User: What is the target, and where is its site?

Expert: It is bacterial general stress protein 26, possibly just one domain. The site spans several strands, nearby loops and a largely hydrophobic helical patch.

User: Here is the target: MPETKTHEEAVQKISKMIKKSRIVMLTTFTEEGHLHARPMAMQDIEFDGDLWFFTGKSSPKVHQIEDQPRVNVAFSDPEHQNYVSLSGRASLVIDAQKNKQFWTPAFEAWFPEGLDDPELALLKIHVDGAEYWDAPSSTVAHVVGFVQAKLTGKPGDPGDHAKVEL
And the starting minibinder: SIEEFFEALSLEESVDLMFELMEEYDEAFDGGDDEDAEEILKLLLILKRQLKERFGMDFAIARRR

Co-folded model of the target and the binder:
Amino acid sequence: MPETKTHEEAVQKISKMIKKSRIVMLTTFTEEGHLHARPMAMQDIEFDGDLWFFTGKSSPKVHQIEDQPRVNVAFSDPEHQNYVSLSGRASLVIDAQKNKQFWTPAFEAWFPEGLDDPELALLKIHVDGAEYWDAPSSTVAHVVGFVQAKLTGKPGDPGDHAKVEL
Amino acid sequence: SIEEFFEALSLEESVDLMFELMEEYDEAFDGGDDEDAEEILKLLLILKRQLKERFGMDFAIARRR
Repeated sequence: MPETKTHEEAVQKISKMIKKSRIVMLTTFTEEGHLHARPMAMQDIEFDGDLWFFTGKSSPKVHQIEDQPRVNVAFSDPEHQNYVSLSGRASLVIDAQKNKQFWTPAFEAWFPEGLDDPELALLKIHVDGAEYWDAPSSTVAHVVGFVQAKLTGKPGDPGDHAKVEL
Repeated sequence: SIEEFFEALSLEESVDLMFELMEEYDEAFDGGDDEDAEEILKLLLILKRQLKERFGMDFAIARRR
């Protein structure tokens, strides 16, 4: 099926689009039921369906995701006309081996007690859906064009827009 | 002052600088250059505070290879 990506193909496409990103917007639900977003720093993203962040256990966002784990992670690169919206579920992960896997000495600036810091935890976001807009590309636009063609009965010019389930 | 310099950076410039300082800290730390590592850590702490205060920036990490 030429317009349907395999899970692996979709993950690889998203990984390529977000690899150079440094800043993302994480959206969570507040206790009042509002949507709240803040910038988060990321580097050297190897997206495989999950995103990982170090976090303090007492951070407000941890309380929010424990109450409602549904989140969005948005990537915006206006210079290259690349945008990605990831839908997923966040969870707090306390895993010494995982901490060690991600750790470098510079994280001492945020966690002075290092790998033994009582605040040290990981925020895992398991992504189950994505939508992206890419600079003109026939590959990405094919999925959206298929859906539009089915709904309207005429060929679409899907541009650089796709929505996929992961 | 160094604080004034950091306050003049955009969010993107601040995050780029943060990651550069992190790499320099890791190199100094691994090389046993304690004096350099201490100086870099001081800069990181100032920048971290500025990022949190000005932008609400949280911690982040990608997987390391």
How are mutations judged?

Expert: All structures and effects come from computer prediction, with no experimental confirmation. Each round mutates the binder and is compared with the working design, the best so far.

User: Binder Phe19 packs against target Arg22 and Ala41 through Gln43, and Met57 against target Pro39 through Ala41. How does affinity compare with Phe19 to Asn plus Met57 to Ile?

Expert: Predicted affinity is far lower. No reliable pose emerges. Losing the ring's broad hydrophobic surface may matter, but either mutation could be responsible.

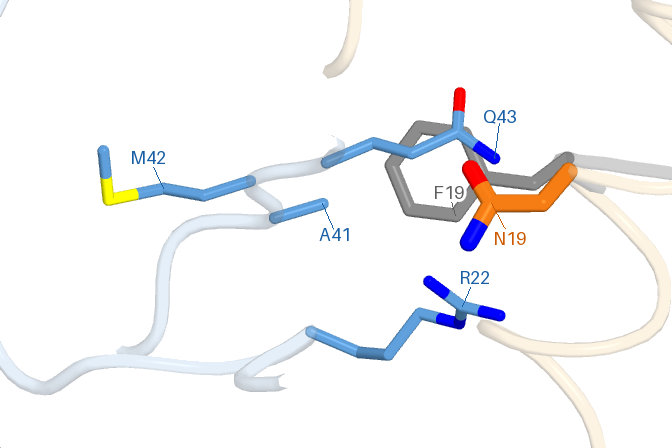
Phe19 to Asn on the earlier pose near target Arg22 and Gln43, with the old side chain gray, the new orange and target residues blue. Dashes in these pictures mark polar contacts in a single prediction; the text goes by what most predictions agree on, which may be fewer bonds.

User: Binder loop residue Phe59 rests on target Trp110, while strand residue Arg64 grazes target Asp44, Gln101 and Phe102. Would Phe59 to Ser with Arg64 to Gln beat the working design?

Expert: Most likely, by the prediction, and this becomes the working design. The serine hydrogen-bonds to target Lys61. The glutamine packs against target Met42, Ile45, Leu51 and Trp52, and bonds to the Glu46 and Trp52 backbones. The strand may seat better, though the mutations share the credit.

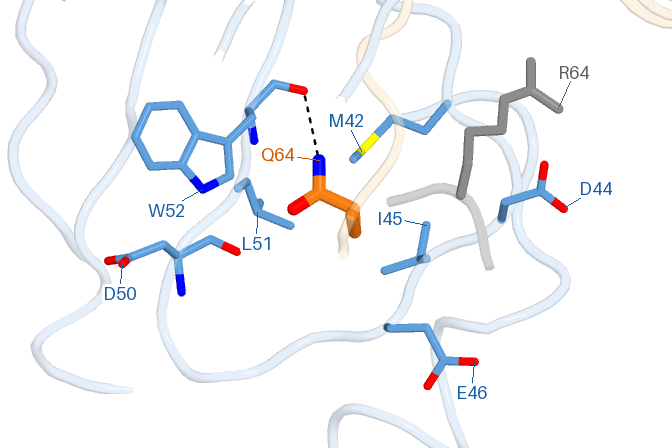
Arg64 to Gln, with the old binder on the new pose, near target Ile45, Glu46 and Trp52.

User: Ala62, on the binder's strand, touches target Trp52, Phe53, Phe54 and Phe102. Is Ala62 to Pro an improvement?

Expert: No, it is predicted to be roughly equal. Proline keeps those partners, apparently suiting the aromatic surroundings as well as alanine.

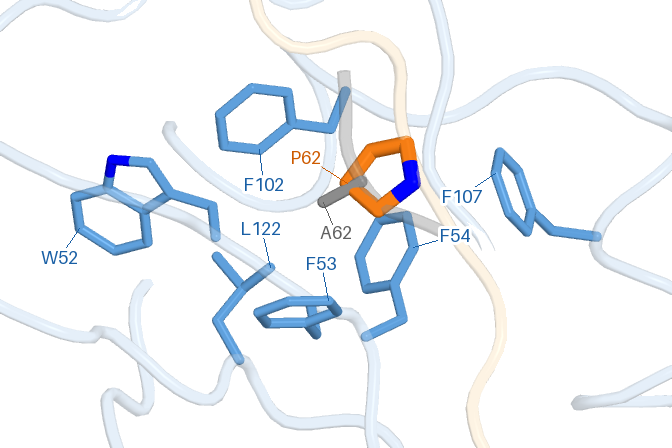
Ala62 to Pro near target Trp52, Phe53 and Phe54.

User: Helical binder residue Asp26 hydrogen-bonds to target Thr104 and the Ala106 backbone. Does Asp26 to Gly gain binding, alongside Ala62 to Gln at the aromatic cluster?

Expert: No, it loses much predicted binding. Glycine makes no lasting contact, and glutamine only skims the target. Lost hydrogen bonds, a looser helix or a polar group among aromatics could each contribute.

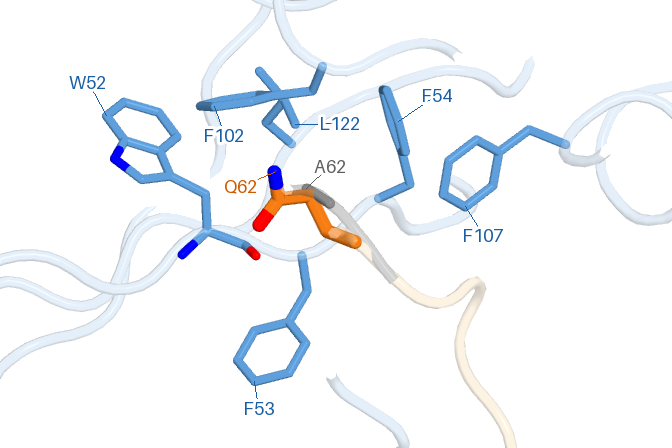
Ala62 to Gln near target Trp52 and Phe102.

User: Binder Phe29 touches target Pro105, and Ile61 touches target Ala41 and Met42. Is the target bound less tightly after Phe29 to Val and Ile61 to Trp?

Expert: No, about equally tightly in the model. Valine still reaches Pro105, while tryptophan packs against target Met42 and Gln43, bonding to the latter's backbone. Both positions seem flexible about size, unless the effects cancel.

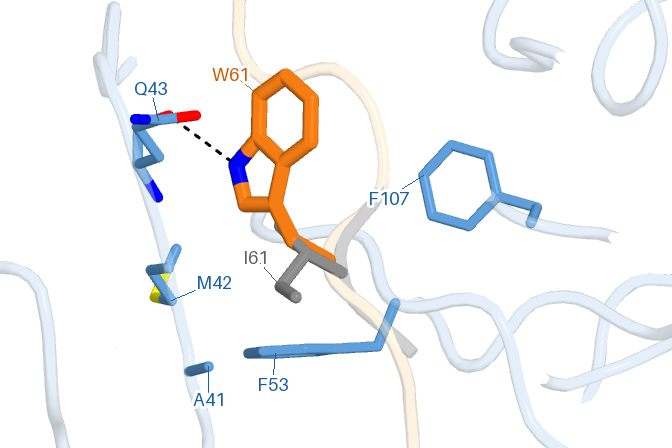
Ile61 to Trp near target Met42 and Gln43.

User: Binder Gln64 lies against target Ile45 and Trp52, among others. Is Gln64 to Lys a gain in affinity?

Expert: No, computed affinity is about unchanged. Lysine instead meets target Phe102 and forms a salt bridge with target Asp48, perhaps an even trade.

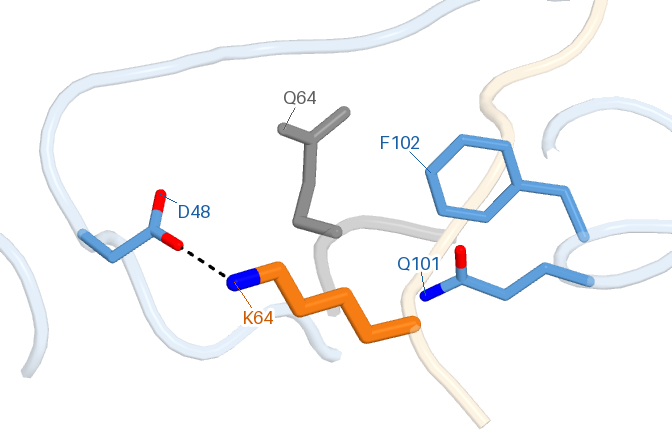
Gln64 to Lys, with the old binder on the new pose, near target Asp48 and Phe102.

User: Helical binder residue Lys48 packs against target Trp110 and bonds to the Ala109 backbone. How does Lys48 to Gln compare, together with Asp26 to Glu beside target Thr104?

Expert: Predicted affinity is lower. Both replacements keep their hydrogen bonds, so contacts explain little. Glutamate's extra length or the missing positive charge might matter.

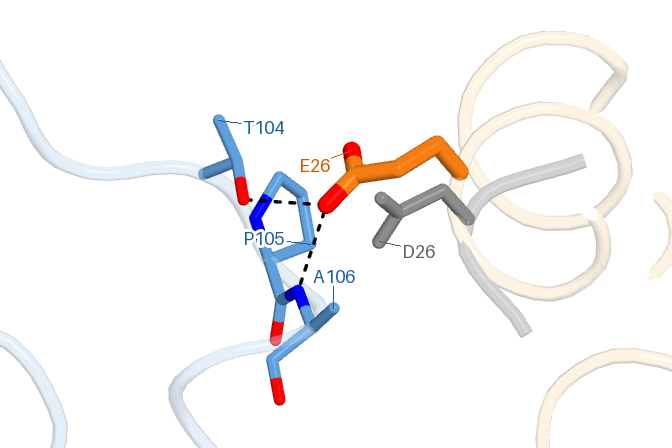
Asp26 to Glu near target Thr104, Pro105 and Ala106.

User: At the same contacts, would Lys48 to Phe with Ala62 to Leu beat the working design?

Expert: Probably not; it falls short in the model. Leucine keeps the aromatic partners. Phenylalanine still touches target Trp110 but cannot hydrogen-bond to Ala109, a plausible cost.

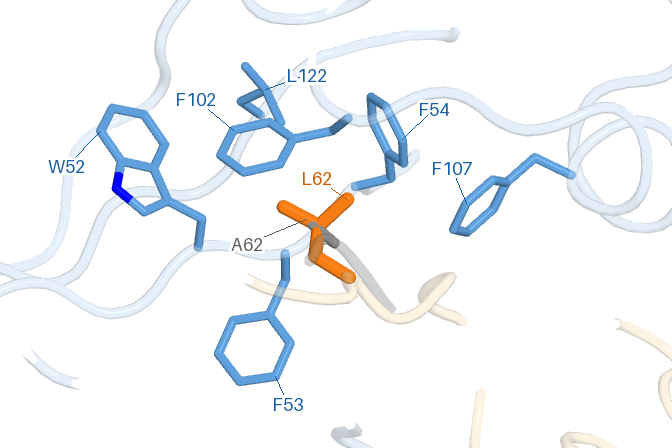
Ala62 to Leu near target Trp52, Phe53 and Phe102.

User: Helical binder residue Glu12 forms a salt bridge with target Arg22. Is Glu12 to Tyr an improvement, with Asp26 to Met beside target Thr104?

Expert: No, a large predicted step backward, with no dependable pose. Methionine cannot reproduce aspartate's hydrogen bonding, though tyrosine may contribute too.

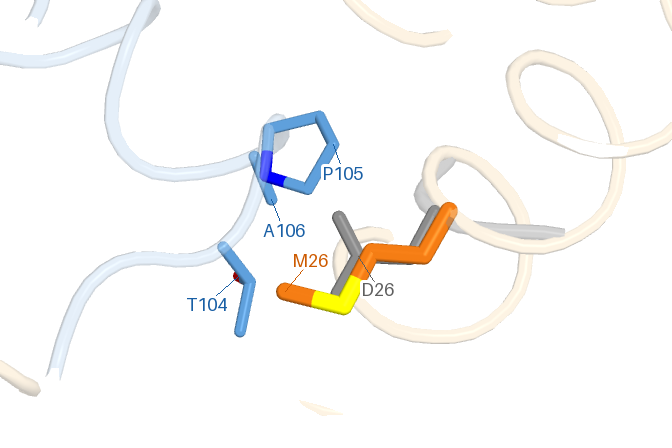
Asp26 to Met on the earlier pose near target Thr104 and Ala106.

User: Binder strand residue Arg63 pairs with target Asp44. Does Arg63 to Gln gain binding, combined with Asp26 to Glu at target Thr104?

Expert: No, it loses predicted binding. Glutamine swaps the salt bridge for a hydrogen bond to target Gln43. Glutamate again keeps its bonds, but its presence in both weaker variants suggests length matters.

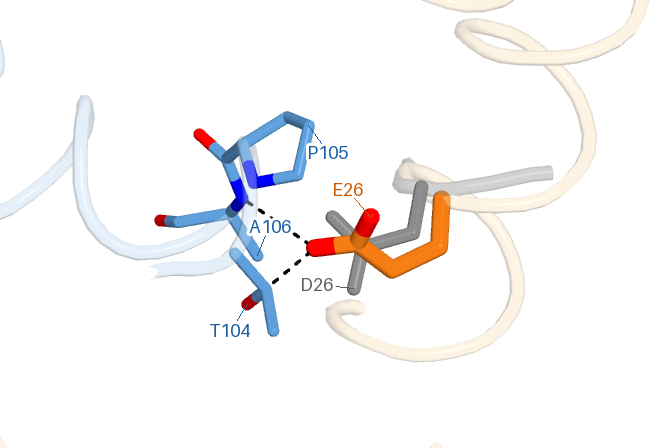
Asp26 to Glu near target Thr104 and Ala106.

User: Is the target bound less tightly after Ala62 to Leu alone, at the aromatic cluster?

Expert: No, about equally tightly, as modelled. Leucine retains target Trp52 and Phe53. That points to Lys48 to Phe as the likely cause of the earlier pair's decline.

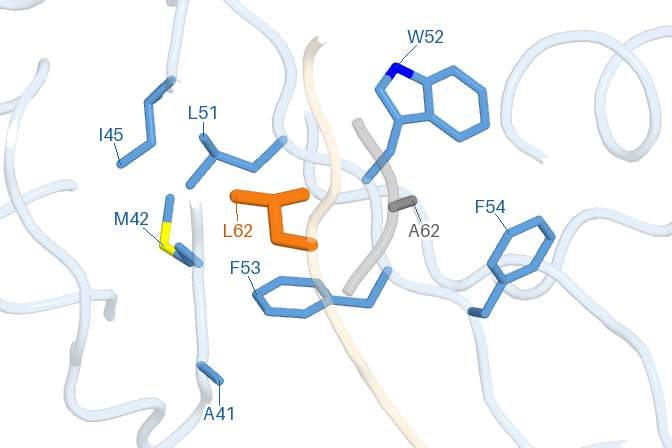
Ala62 to Leu near target Trp52 and Phe53.

User: Binder loop residue Asp58 hydrogen-bonds to target Ser59 and forms a salt bridge with target Lys61. Is Asp58 to Asn a gain in affinity?

Expert: No, it reduces predicted affinity. Asparagine only brushes those residues. Since it is similar in shape but neutral, the charge probably matters.

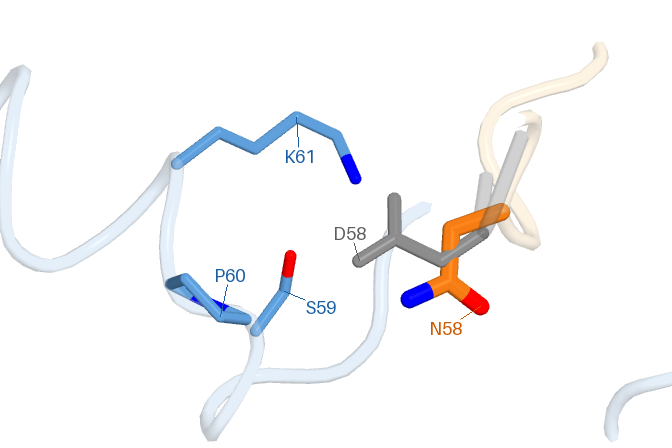
Asp58 to Asn near target Ser59 and Lys61.

User: Binder Leu11 covers target Ile23 and Pro39, while Phe19, on the same helix, spans target Arg22 and Ala41 through Gln43. How does Leu11 to His with Phe19 to Val compare?

Expert: Predicted affinity is far lower. Histidine keeps leucine's partners, but valine loses target Ala41 and Met42, and binder Glu23 approaches the similarly charged target Asp44. Phe19's bulk again looks useful, though histidine's polarity may also cost.

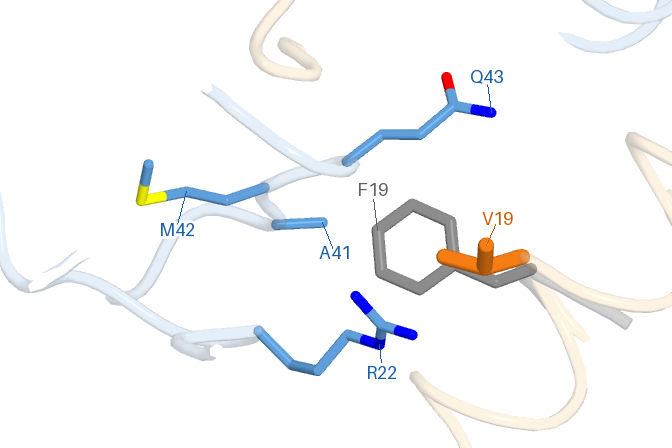
Phe19 to Val near target Arg22, Ala41 and Met42.

User: On one binder helix, Leu41 touches target Ala109 and Phe55 grazes target Pro39. Would Leu41 to Phe with Phe55 to Leu beat the working design?

Expert: Probably not; the prediction falls far short. No trustworthy pose remains, so contacts cannot explain why.

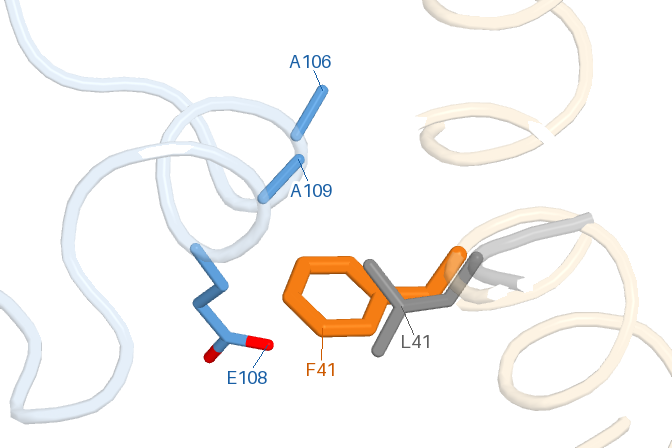
Leu41 to Phe on the earlier pose near target Ala109.

User: Is Glu12 to Arg an improvement, at the salt bridge with target Arg22?

Expert: Yes, a predicted improvement, and it becomes the working design. The bridge disappears and arginine merely brushes target Ile23. Binder Asp58 gains contact with target Arg38, Met40 and the Pro39 backbone, so the benefit may be indirect.

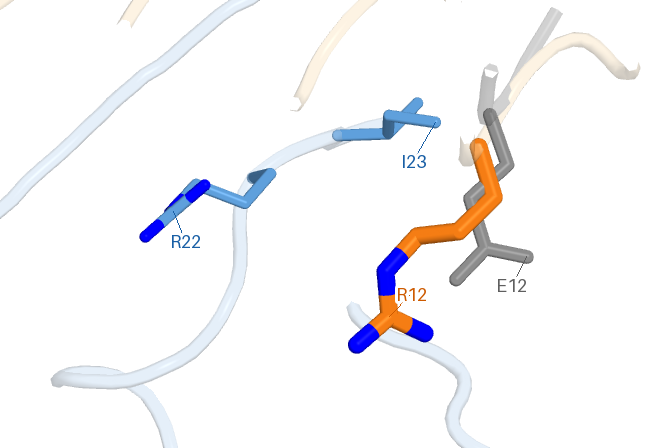
Glu12 to Arg near target Arg22 and Ile23.

User: Binder Leu41 and Lys48 both meet target Ala109. Does Leu41 to Lys with Lys48 to Tyr gain binding?

Expert: No, predicted binding drops sharply. The new lysine leaves Ala109 for a salt bridge with target Glu108. Tyrosine keeps target Trp110 but lacks the backbone hydrogen bond. Either loss could be responsible.

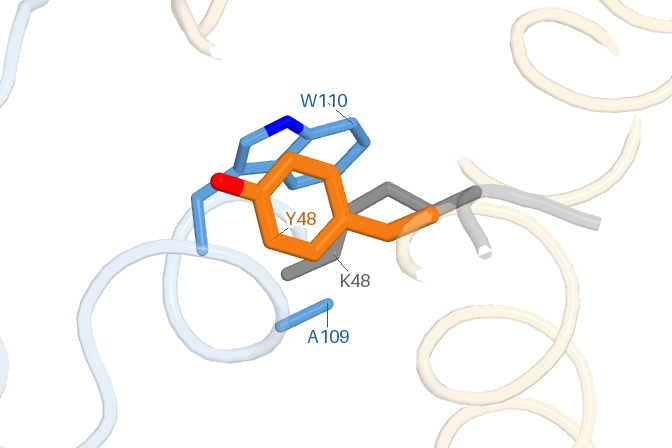
Lys48 to Tyr near target Ala109 and Trp110.

User: Binder Leu11 now touches target Ile23, and Arg63 meets target Gln43 and bonds to Thr104. Is the target bound less tightly after Leu11 to Met and Arg63 to Lys?

Expert: No, about equally tightly in the prediction. Methionine adds target Pro39, while lysine loses the Thr104 bond. Preserving hydrophobicity and charge, respectively, may be enough.

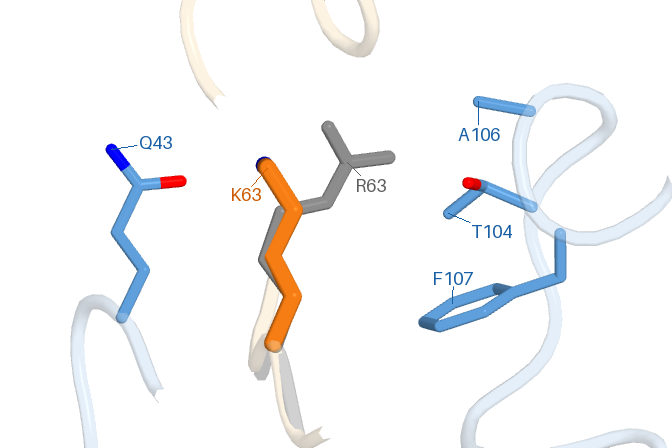
Arg63 to Lys near target Gln43 and Thr104.

User: Which design is best overall?

Expert: The one carrying Glu12 to Arg, Phe59 to Ser and Arg64 to Gln. It is predicted to bind far better than the start, with a confidently modelled interface.

Its sequence is: SIEEFFEALSLRESVDLMFELMEEYDEAFDGGDDEDAEEILKLLLILKRQLKERFGMDSAIARQR

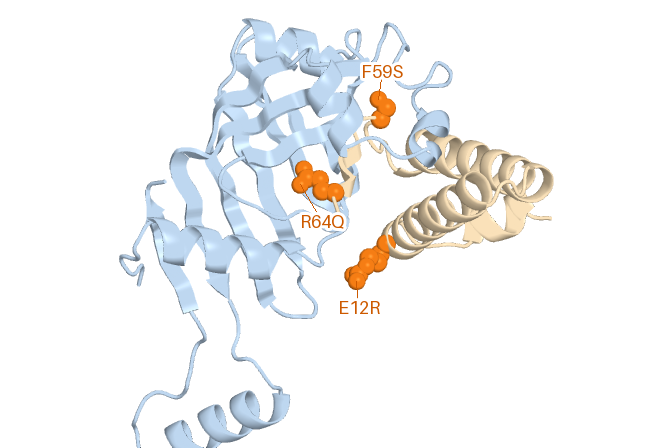
The final complex, with the target pale blue, the binder pale orange and changed side chains as orange spheres.

User: What does this target want from a binder?

Expert: The predictions favor hydrophobic helical faces: binder Met18, Met22, Leu41, Leu44 and Leu45 cover the target's Ala106 to Trp110 patch, and bulky Phe19 covers target Ala41 through Gln43. Binder residues 61 to 64 pair through their backbone with the target's strands, and position 62 tolerates alanine, proline or leucine.

They also favor a negative charge at binder position 58 for target Lys61, arginine over glutamate at 12, short Asp26 for target Thr104 and Ala106, and Lys48 for the Ala109 backbone. They disfavor neutralizing Asp58, shrinking Phe19, replacing Asp26 or Leu41, and aromatics at 48, although only the Asp58 loss is isolated by a single mutation.